Recognition of a CdiI immunity protein by a nanobody

A phenylalanine on one of the target's helices meets side chains from both CDR1 and CDR2 of the starting nanobody. Around it lies a hydrophobic helical surface, bordered by a loop rich in acidic residues. The target is a CdiI immunity protein domain-containing protein from Alcaligenaceae, or possibly one domain of it. All structures and binding effects described here are computed, and none has been measured.

Target sequence: MTTSYEDFVSALEYLVAIEPDPKAYDDDMDEYDRIMAPFEADIDKAHATIRAFGQQIAPQGLEHMQDVLQQLLAQQTDQKSVSIMRSKINWHWDGCGEWLG

Starting nanobody: QVQLQESGGGLVQAGGSLRLSCAASGRTSDIKIIGWFRQAPGKEREFVAAILVKLGTPKYVDSVKGRFTISRDNSKNTVYLEMNSLKPEDTAVYYCGALVFYIDPYGKPKRKVYWGQGTQVTVSS

This is the structural model for those sequences.
């Protein structure tokens, strides 16, 4: 199964749209879980897509992975989006080729 | 900081249609997810449909796909649920719900779910 760059970007955009600011805290976890439950499978798929893309491009070397990251981030105009995307990429690409989170 | 007001419920025969509205007011720019849940007597509140606001992408529970359509009017802060081919099993109180990020009085970012008071939908056979 091949993951396109467009699939990778869409997965990151989805997580930016649905996941909270990393600094945010819940006052009522039960209500949050209730509203988020319908999206859990889509969230899991987005995480898997980011990981799969990293594994797919890793054989092309660290410089290529860094170029892909820079291309993605150059398209972003929002600092919250950049922060979330960096975090997800570092988490999922950890252990892919020479990527050092 | 967000108020939700549902309208459009009522009594309809099976096979009929209704359109629900949810008007959002307050700090509506902070809404991440907005949509519809329903609760039949003696049952848990269950998901029906929602929009992920930033992307505009709808999500539906399988039992309503092809029959219900959720949409959002960006200019009016209103979410609609067009319900077609209604079945007695759709009978419930329908609640508008929204996931909102806010800053609490102490300056900390928080997440909260807001609910409307609900609107009754009754589908007779």
């Amino acid at each position: 199964m091949t993951t396109s760059y467009e699939d990778f970007v869409s997965a990151l955009e989805y997580l930016v749209a649905i996941e909270p600011d990393p600094k945010a805290y819940d006052d009522d976890m039960d209500e949050y879980d209730r509203i988020m439950a319908p999206f859990e499978a889509d969230i899991d798929k987005a995480h898997a897509t980011i990981r799969a893309f990293g594994q797919q491009i890793a054989p092309q070397g660290l410089e290529h992975m860094q170029d892909v990251l820079q291309q993605l981030l150059a398209q972003q105009t929002d600092q919250k989006s950049v922060s979330i995307m960096r975090s997800k990429i570092n988490w999922h690409w950890d252990g892919c080729g020479e990527w050092l989170g | 900081q967000v108020q939700l007001q549902e309208s459009g419920g009522g009594l309809v025969q099976a096979g009929g249609s209704l359109r629900l509205s949810c008007a959002a007011s307050g700090r509506t720019s902070d809404i991440k997810i907005i949509g519809w849940f329903r609760q039949a007597p003696g049952k848990e509140r269950e998901f029906v449909a929602a929009i992920l606001v930033k992307l505009g992408t709808p999500k539906y529970v399988d039992s309503v796909k092809g029959r219900f359509t959720i949409s959002r009017d960006n200019s009016k802060n209103t979410v609609y649920l067009e319900m077609n081919s209604l079945k007695p099993e759709d009978t419930a109180v329908y609640y508008c719900g929204a996931l909102v990020f806010y800053i609490d009085p102490y300056g900390k970012p928080k997440r909260k779910v807001y609910w409307g008071q609900g609107t009754q939908v009754t589908v007779s056979s």

Residues are numbered sequentially along each chain, without an antibody numbering scheme. The phenylalanine is target F39, and the helical surface also includes Y14, A17, I18 and I35. The binder's CDR3 reaches the adjoining loop and forms backbone hydrogen bonds with target Y25. Each trial makes replacements in the reference, meaning the best binder design so far, and is judged against it.

Trial 1. K59R replaces a CDR2 lysine that lies against target P38 and F39 and forms a salt bridge with D42. The variant is predicted to bind worse and is set aside. Arginine keeps the salt bridge and the F39 contact but loses P38, which suggests that lysine's shape matters as well as its charge.

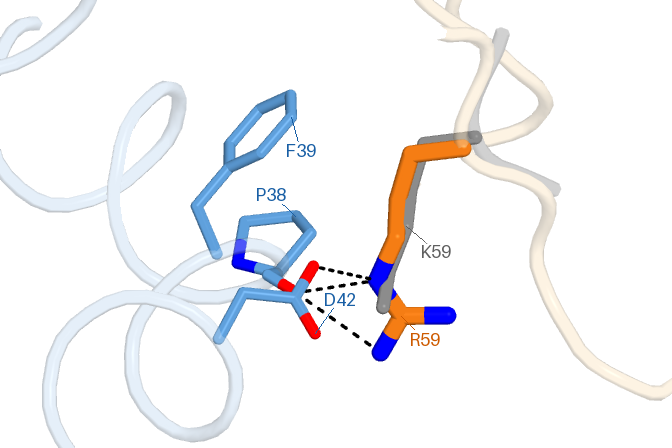
K59R beside target P38, F39 and D42, with the old side chain in gray, the new one in orange and target residues in blue. These views use one predicted model apiece and draw its polar contacts as dashes; the description keeps to bonds found in a majority of the models.

Trial 2. L52R changes a CDR2 leucine nestled against target Y14, A17 and I18. It scores far below the reference. No reliable bound arrangement emerges, plausibly because a long, charged side chain is costly to bury among these nonpolar groups.

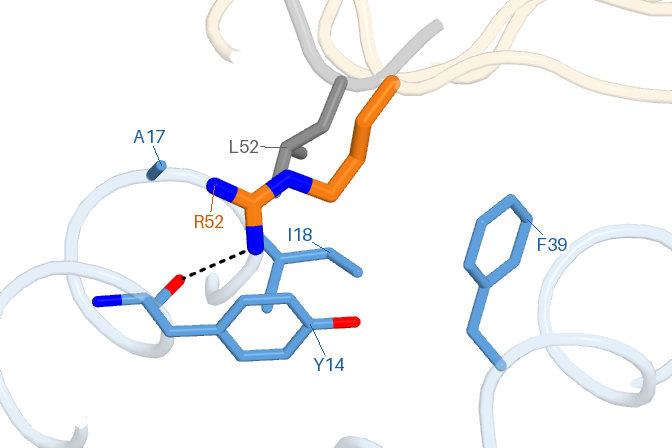
L52R with target Y14, A17, I18 and F39.

Trial 3. L52F/A98S alters the same leucine and a CDR3 alanine that only grazes target I35. The calculation strongly disfavors the pair and cannot place the nanobody with confidence. A rigid ring may crowd the leucine's site, although this trial does not separate the replacements.

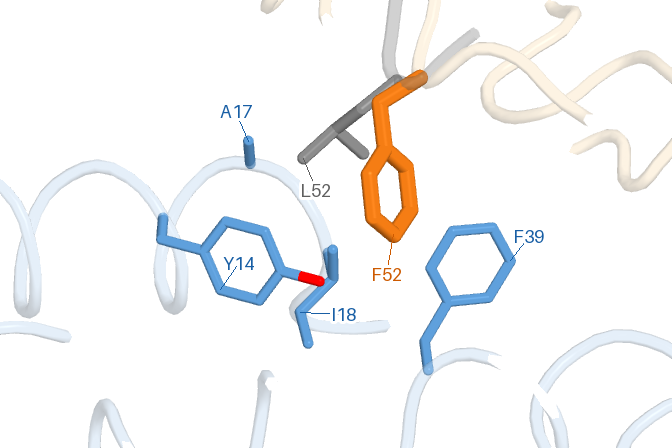
L52F among target Y14, A17, I18 and F39.

Trial 4. L52G/F101Y/Y102N removes the leucine side chain and changes CDR3, where F101 rests on target P20 and Y102 brushes D27. The combination is expected to reduce affinity greatly. The complex is too uncertain for contacts to be read, but lost packing and added flexibility at glycine are possible causes.

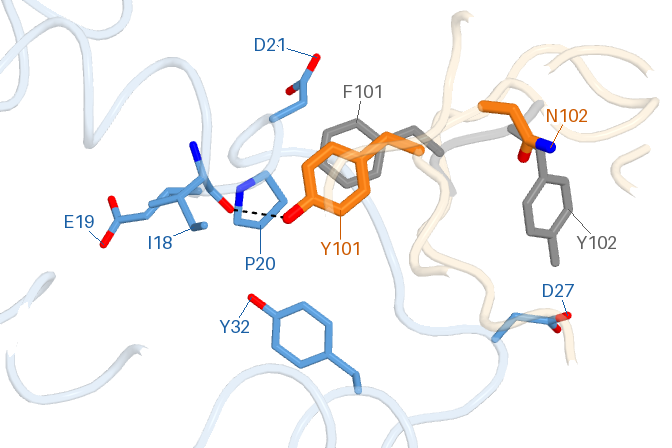
F101Y/Y102N near target E19, P20, D21 and D27.

Trial 5. K32R/L55S/L99K spans all three CDRs. Binder K32 scarcely reaches target A17, L55 covers Y14 and A17, and L99 sits against Y32, I35 and M36. Predicted binding is much worse, and no dependable pose results. Trading both interface leucines for polar residues probably sacrifices hydrophobic burial.

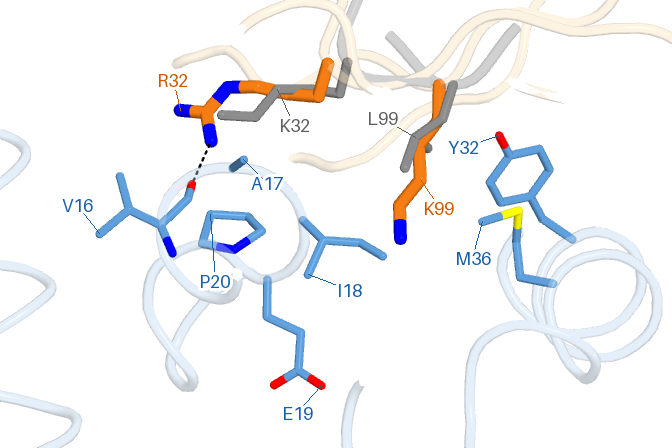
K32R/L99K with target A17, I18, Y32 and M36.

Trial 6. F101T/V113H replaces the CDR3 ring on target P20 and a valine that touches target E31 and I35. The pair scores below the reference. Histidine retains the valine's partners, but threonine finds no lasting contact. Binder I33 also loses target I35, and binder W115 stops packing against E31, so a thinner interface may be responsible.

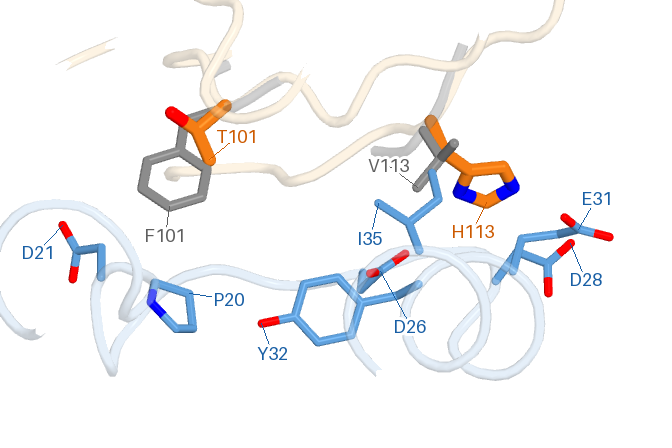
F101T/V113H with target P20, E31 and I35.

Trial 7. K54Y/F101W puts large aromatic residues at a CDR2 position touching target A17 and at the CDR3 position over P20. Together they are predicted to diminish binding sharply. Excess bulk is a possibility, but there is no trustworthy geometry to confirm it.

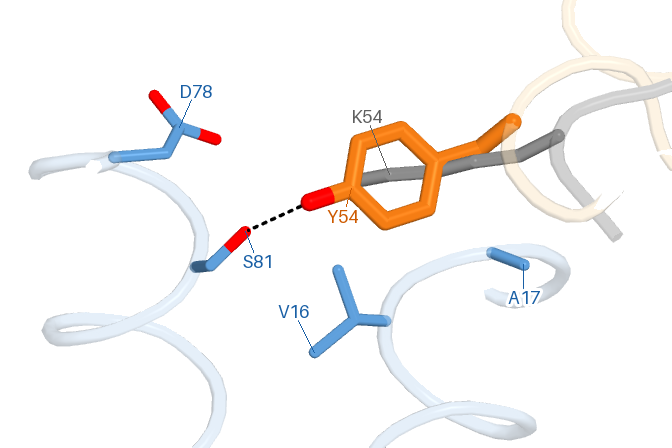
K54Y near target V16, A17, D78 and S81.

Trial 8. L99I shifts the branch point of the CDR3 side chain that meets target Y32, I35 and M36. The calculation disfavors it. Isoleucine touches the same residues, while binder I33 switches from target I35 to M36. These contacts do not clearly explain the loss, though branching near the backbone may disturb neighboring packing.

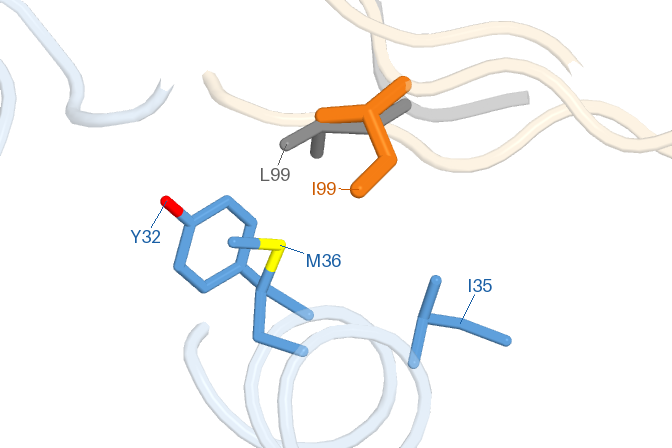
L99I against target Y32, I35 and M36.

Trial 9. L52A/P109L shortens the leucine on target Y14, A17 and I18 and replaces a CDR3 proline that lies along K23 and A24 and hydrogen-bonds to Y25. This variant is predicted to bind worse, so the starting design remains the reference. Alanine gives up the leucine's partners for target F39, while L109 keeps the backbone bond and trades K23 for D21. The uncovered helical patch is a likely contributor.

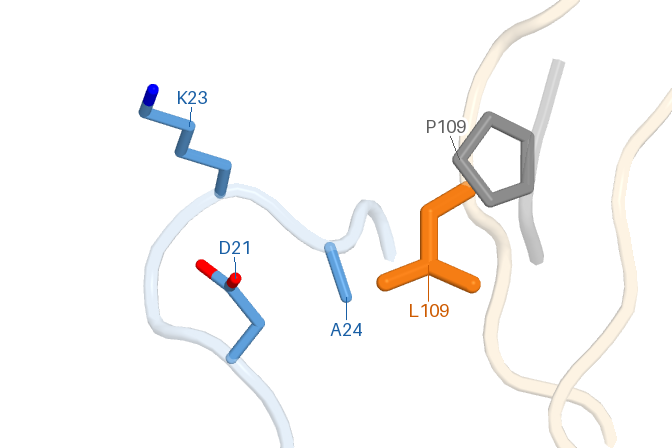
P109L beside target D21, K23 and A24.

Trial 10. F101H changes only the CDR3 ring resting on target P20. It is predicted to boost binding and enters the reference. Histidine lies against target E19 instead, and binder R111 gains hydrogen bonds to the backbones of E19 and A24, although binder P109 loses K23. A compact, polar ring may suit this acidic loop while still being long enough to reach it.

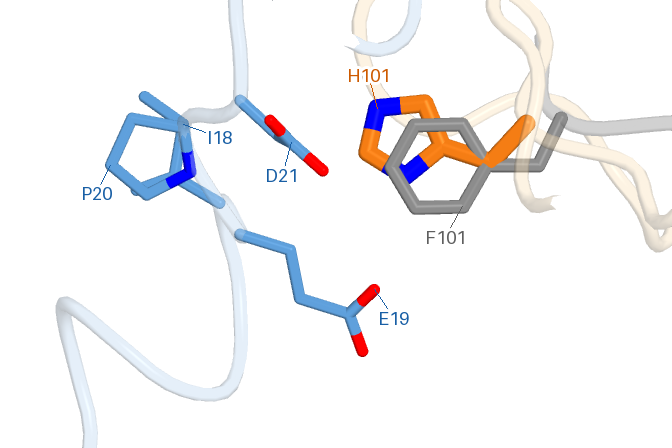
F101H with target I18, E19, P20 and D21.

Trial 11. L52F, now alone and in the design carrying H101, replaces the leucine facing target Y14, A17 and I18. The variant scores far below the reference and has no well-defined binding mode. Phenylalanine is thus sufficient for a large predicted loss, implying that this site selects for shape as well as hydrophobicity.

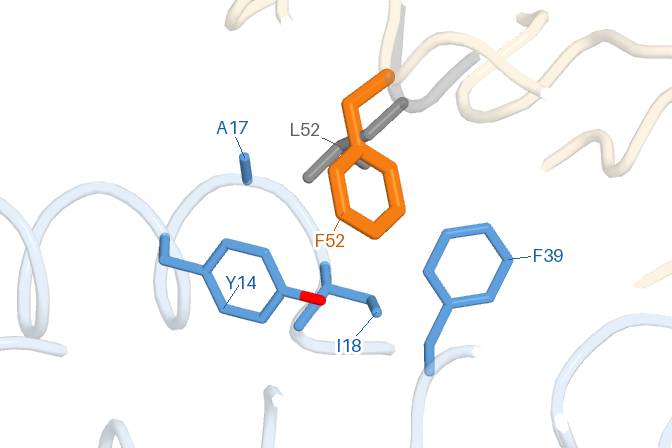
L52F facing target Y14, A17, I18 and F39.

Trial 12. L55F/L99F enlarges the leucine on target Y14 and A17 and the leucine on Y32, I35 and M36. The pair is expected to reduce affinity substantially. The nanobody's placement becomes uncertain, perhaps because one or both rings are too large for the available space.

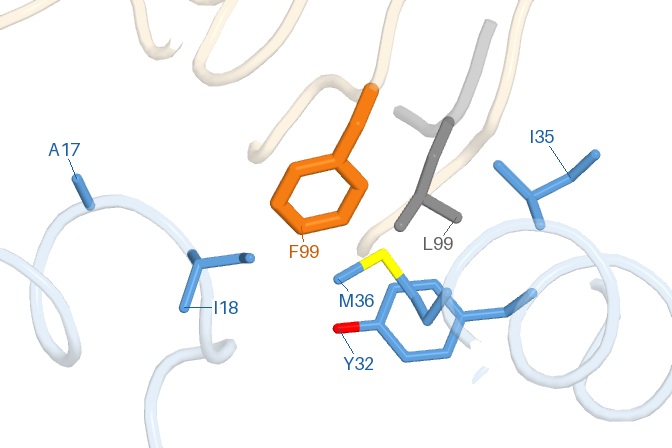
L99F among target I18, Y32, I35 and M36.

Trial 13. L99M/K110R/V113M is confined to CDR3. Besides the leucine, it alters a lysine now salt-bridged to target D26 and a valine touching Y25, E31 and I35. The set is heavily disfavored by the calculation, which yields no convincing complex. Flexible methionines may fit less snugly than branched residues, but the individual effects are unknown.

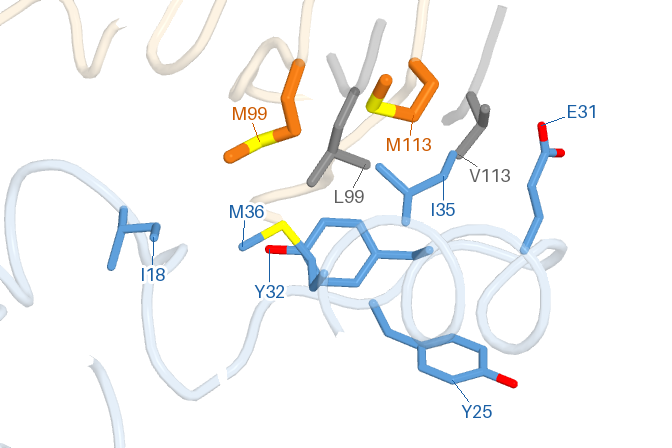
L99M/V113M with target Y25, E31, Y32, I35 and M36.

Trial 14. K59S/L99I/V113T changes the lysine paired with target D42 and the leucine and valine that share target I35. The design is predicted to bind far worse, and its contacts cannot be assigned reliably. L99I is already unfavorable alone in trial 8, and serine, probably too short to reach D42, may add to that cost.

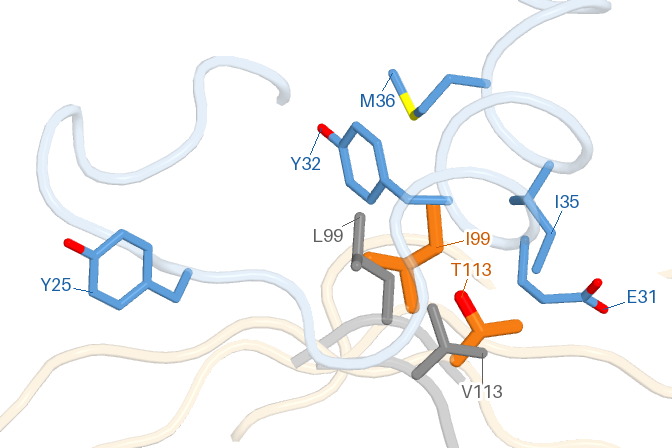
L99I/V113T near target E31, Y32, I35 and M36.

Trial 15. K32V/K54S replaces a CDR1 lysine that skims target A17 and a CDR2 lysine that leans on it. The pair scores above the reference and is carried forward. Valine reaches target I18 and P20, while serine hardly meets A17. Binder H101 gains P20, and P109 picks up A24 and its backbone bond to Y25, although R111 loses its bonds to the E19 and A24 backbones and W115 its packing on E31. The valine's nonpolar contacts offer a plausible reason, but neither replacement is tested alone.

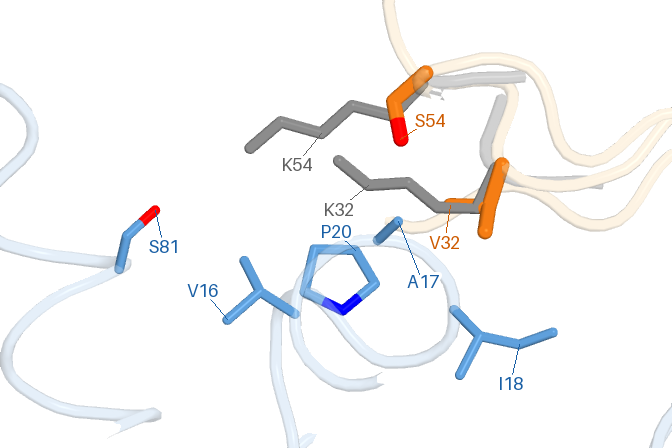
K32V/K54S beside target A17, I18 and P20.

Trial 16. T57I/P58T/R111K changes adjacent CDR2 residues that have no stable target contact, plus a CDR3 arginine that forms salt bridges with target E19 and D26 and touches A24, Y25 and Y32. The combination is expected to enhance affinity and becomes the reference. Isoleucine now meets target Y14, while threonine stays unengaged. Lysine loses the D26 salt bridge but keeps the other contacts and hydrogen-bonds to Y32. Binder L52, P109 and W115 add packing on target F39, K23 and E31, respectively. Broader packing may outweigh the lost ion pair, though the credit cannot be divided.

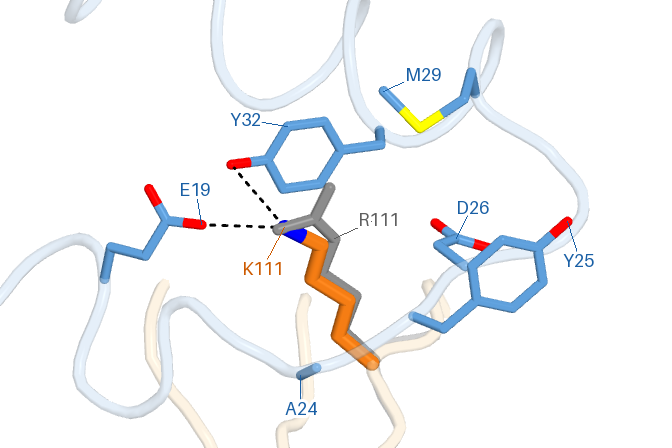
R111K with target E19, A24, Y25, D26 and Y32.

Trial 17. A50V/L52I/I57D reworks CDR2, where A50 touches target F39, L52 spans Y14, A17, I18 and F39, and I57 covers Y14. The calculation strongly disfavors it, and the reference stands. Valine adds target P38, but isoleucine loses A17 and aspartate nearly leaves Y14. Binder H101 also loses D21, and K111 its salt bridge to E19. Placing a charge on a hydrophobic patch of an acidic target is one likely cost.

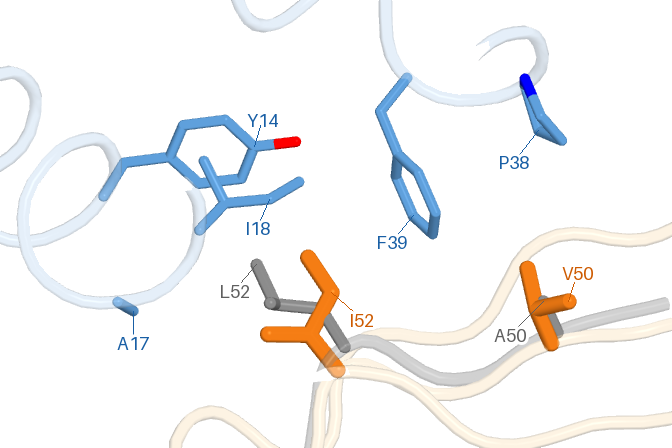
A50V/L52I with target Y14, A17, I18, P38 and F39.

The best design is that of trial 16, which carries K32V/K54S/T57I/P58T/F101H/R111K. It is predicted to bind far better than the starting nanobody, and its interface is modelled with confidence.

Final nanobody: QVQLQESGGGLVQAGGSLRLSCAASGRTSDIVIIGWFRQAPGKEREFVAAILVSLGITKYVDSVKGRFTISRDNSKNTVYLEMNSLKPEDTAVYYCGALVHYIDPYGKPKKKVYWGQGTQVTVSS

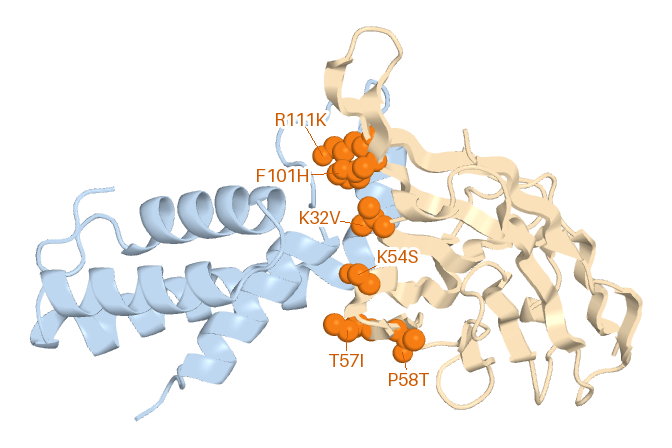
The final complex, with the target in pale blue, the binder in pale orange and side chains that differ from the start as orange spheres.

Against this target, the predictions favor closely fitted aliphatic side chains over the helices. Binder L52, L55 and I57 cover the patch around target Y14, while V32 and I33 meet I18, A50 meets F39, and L99 and V113 flank I35. Framework residues F37, F47 and W115 complete that surface. The clearest preferences, each supported by a single replacement, are for leucine at binder positions 52 and 99, lysine at 59 opposite target D42, and histidine at 101.

Along the acidic loop, the favored design combines that small polar ring with a positive residue at binder position 111, opposite target E19, and backbone hydrogen bonds from positions 109 and 111 to target Y25. The predictions argue against arginine or phenylalanine at binder position 52 and, less directly, against enlarging the other aliphatic contacts or making them polar. Even conservative exchanges at positions 59 and 99 are disfavored, so a side chain appears to need a matching shape as well as suitable chemistry.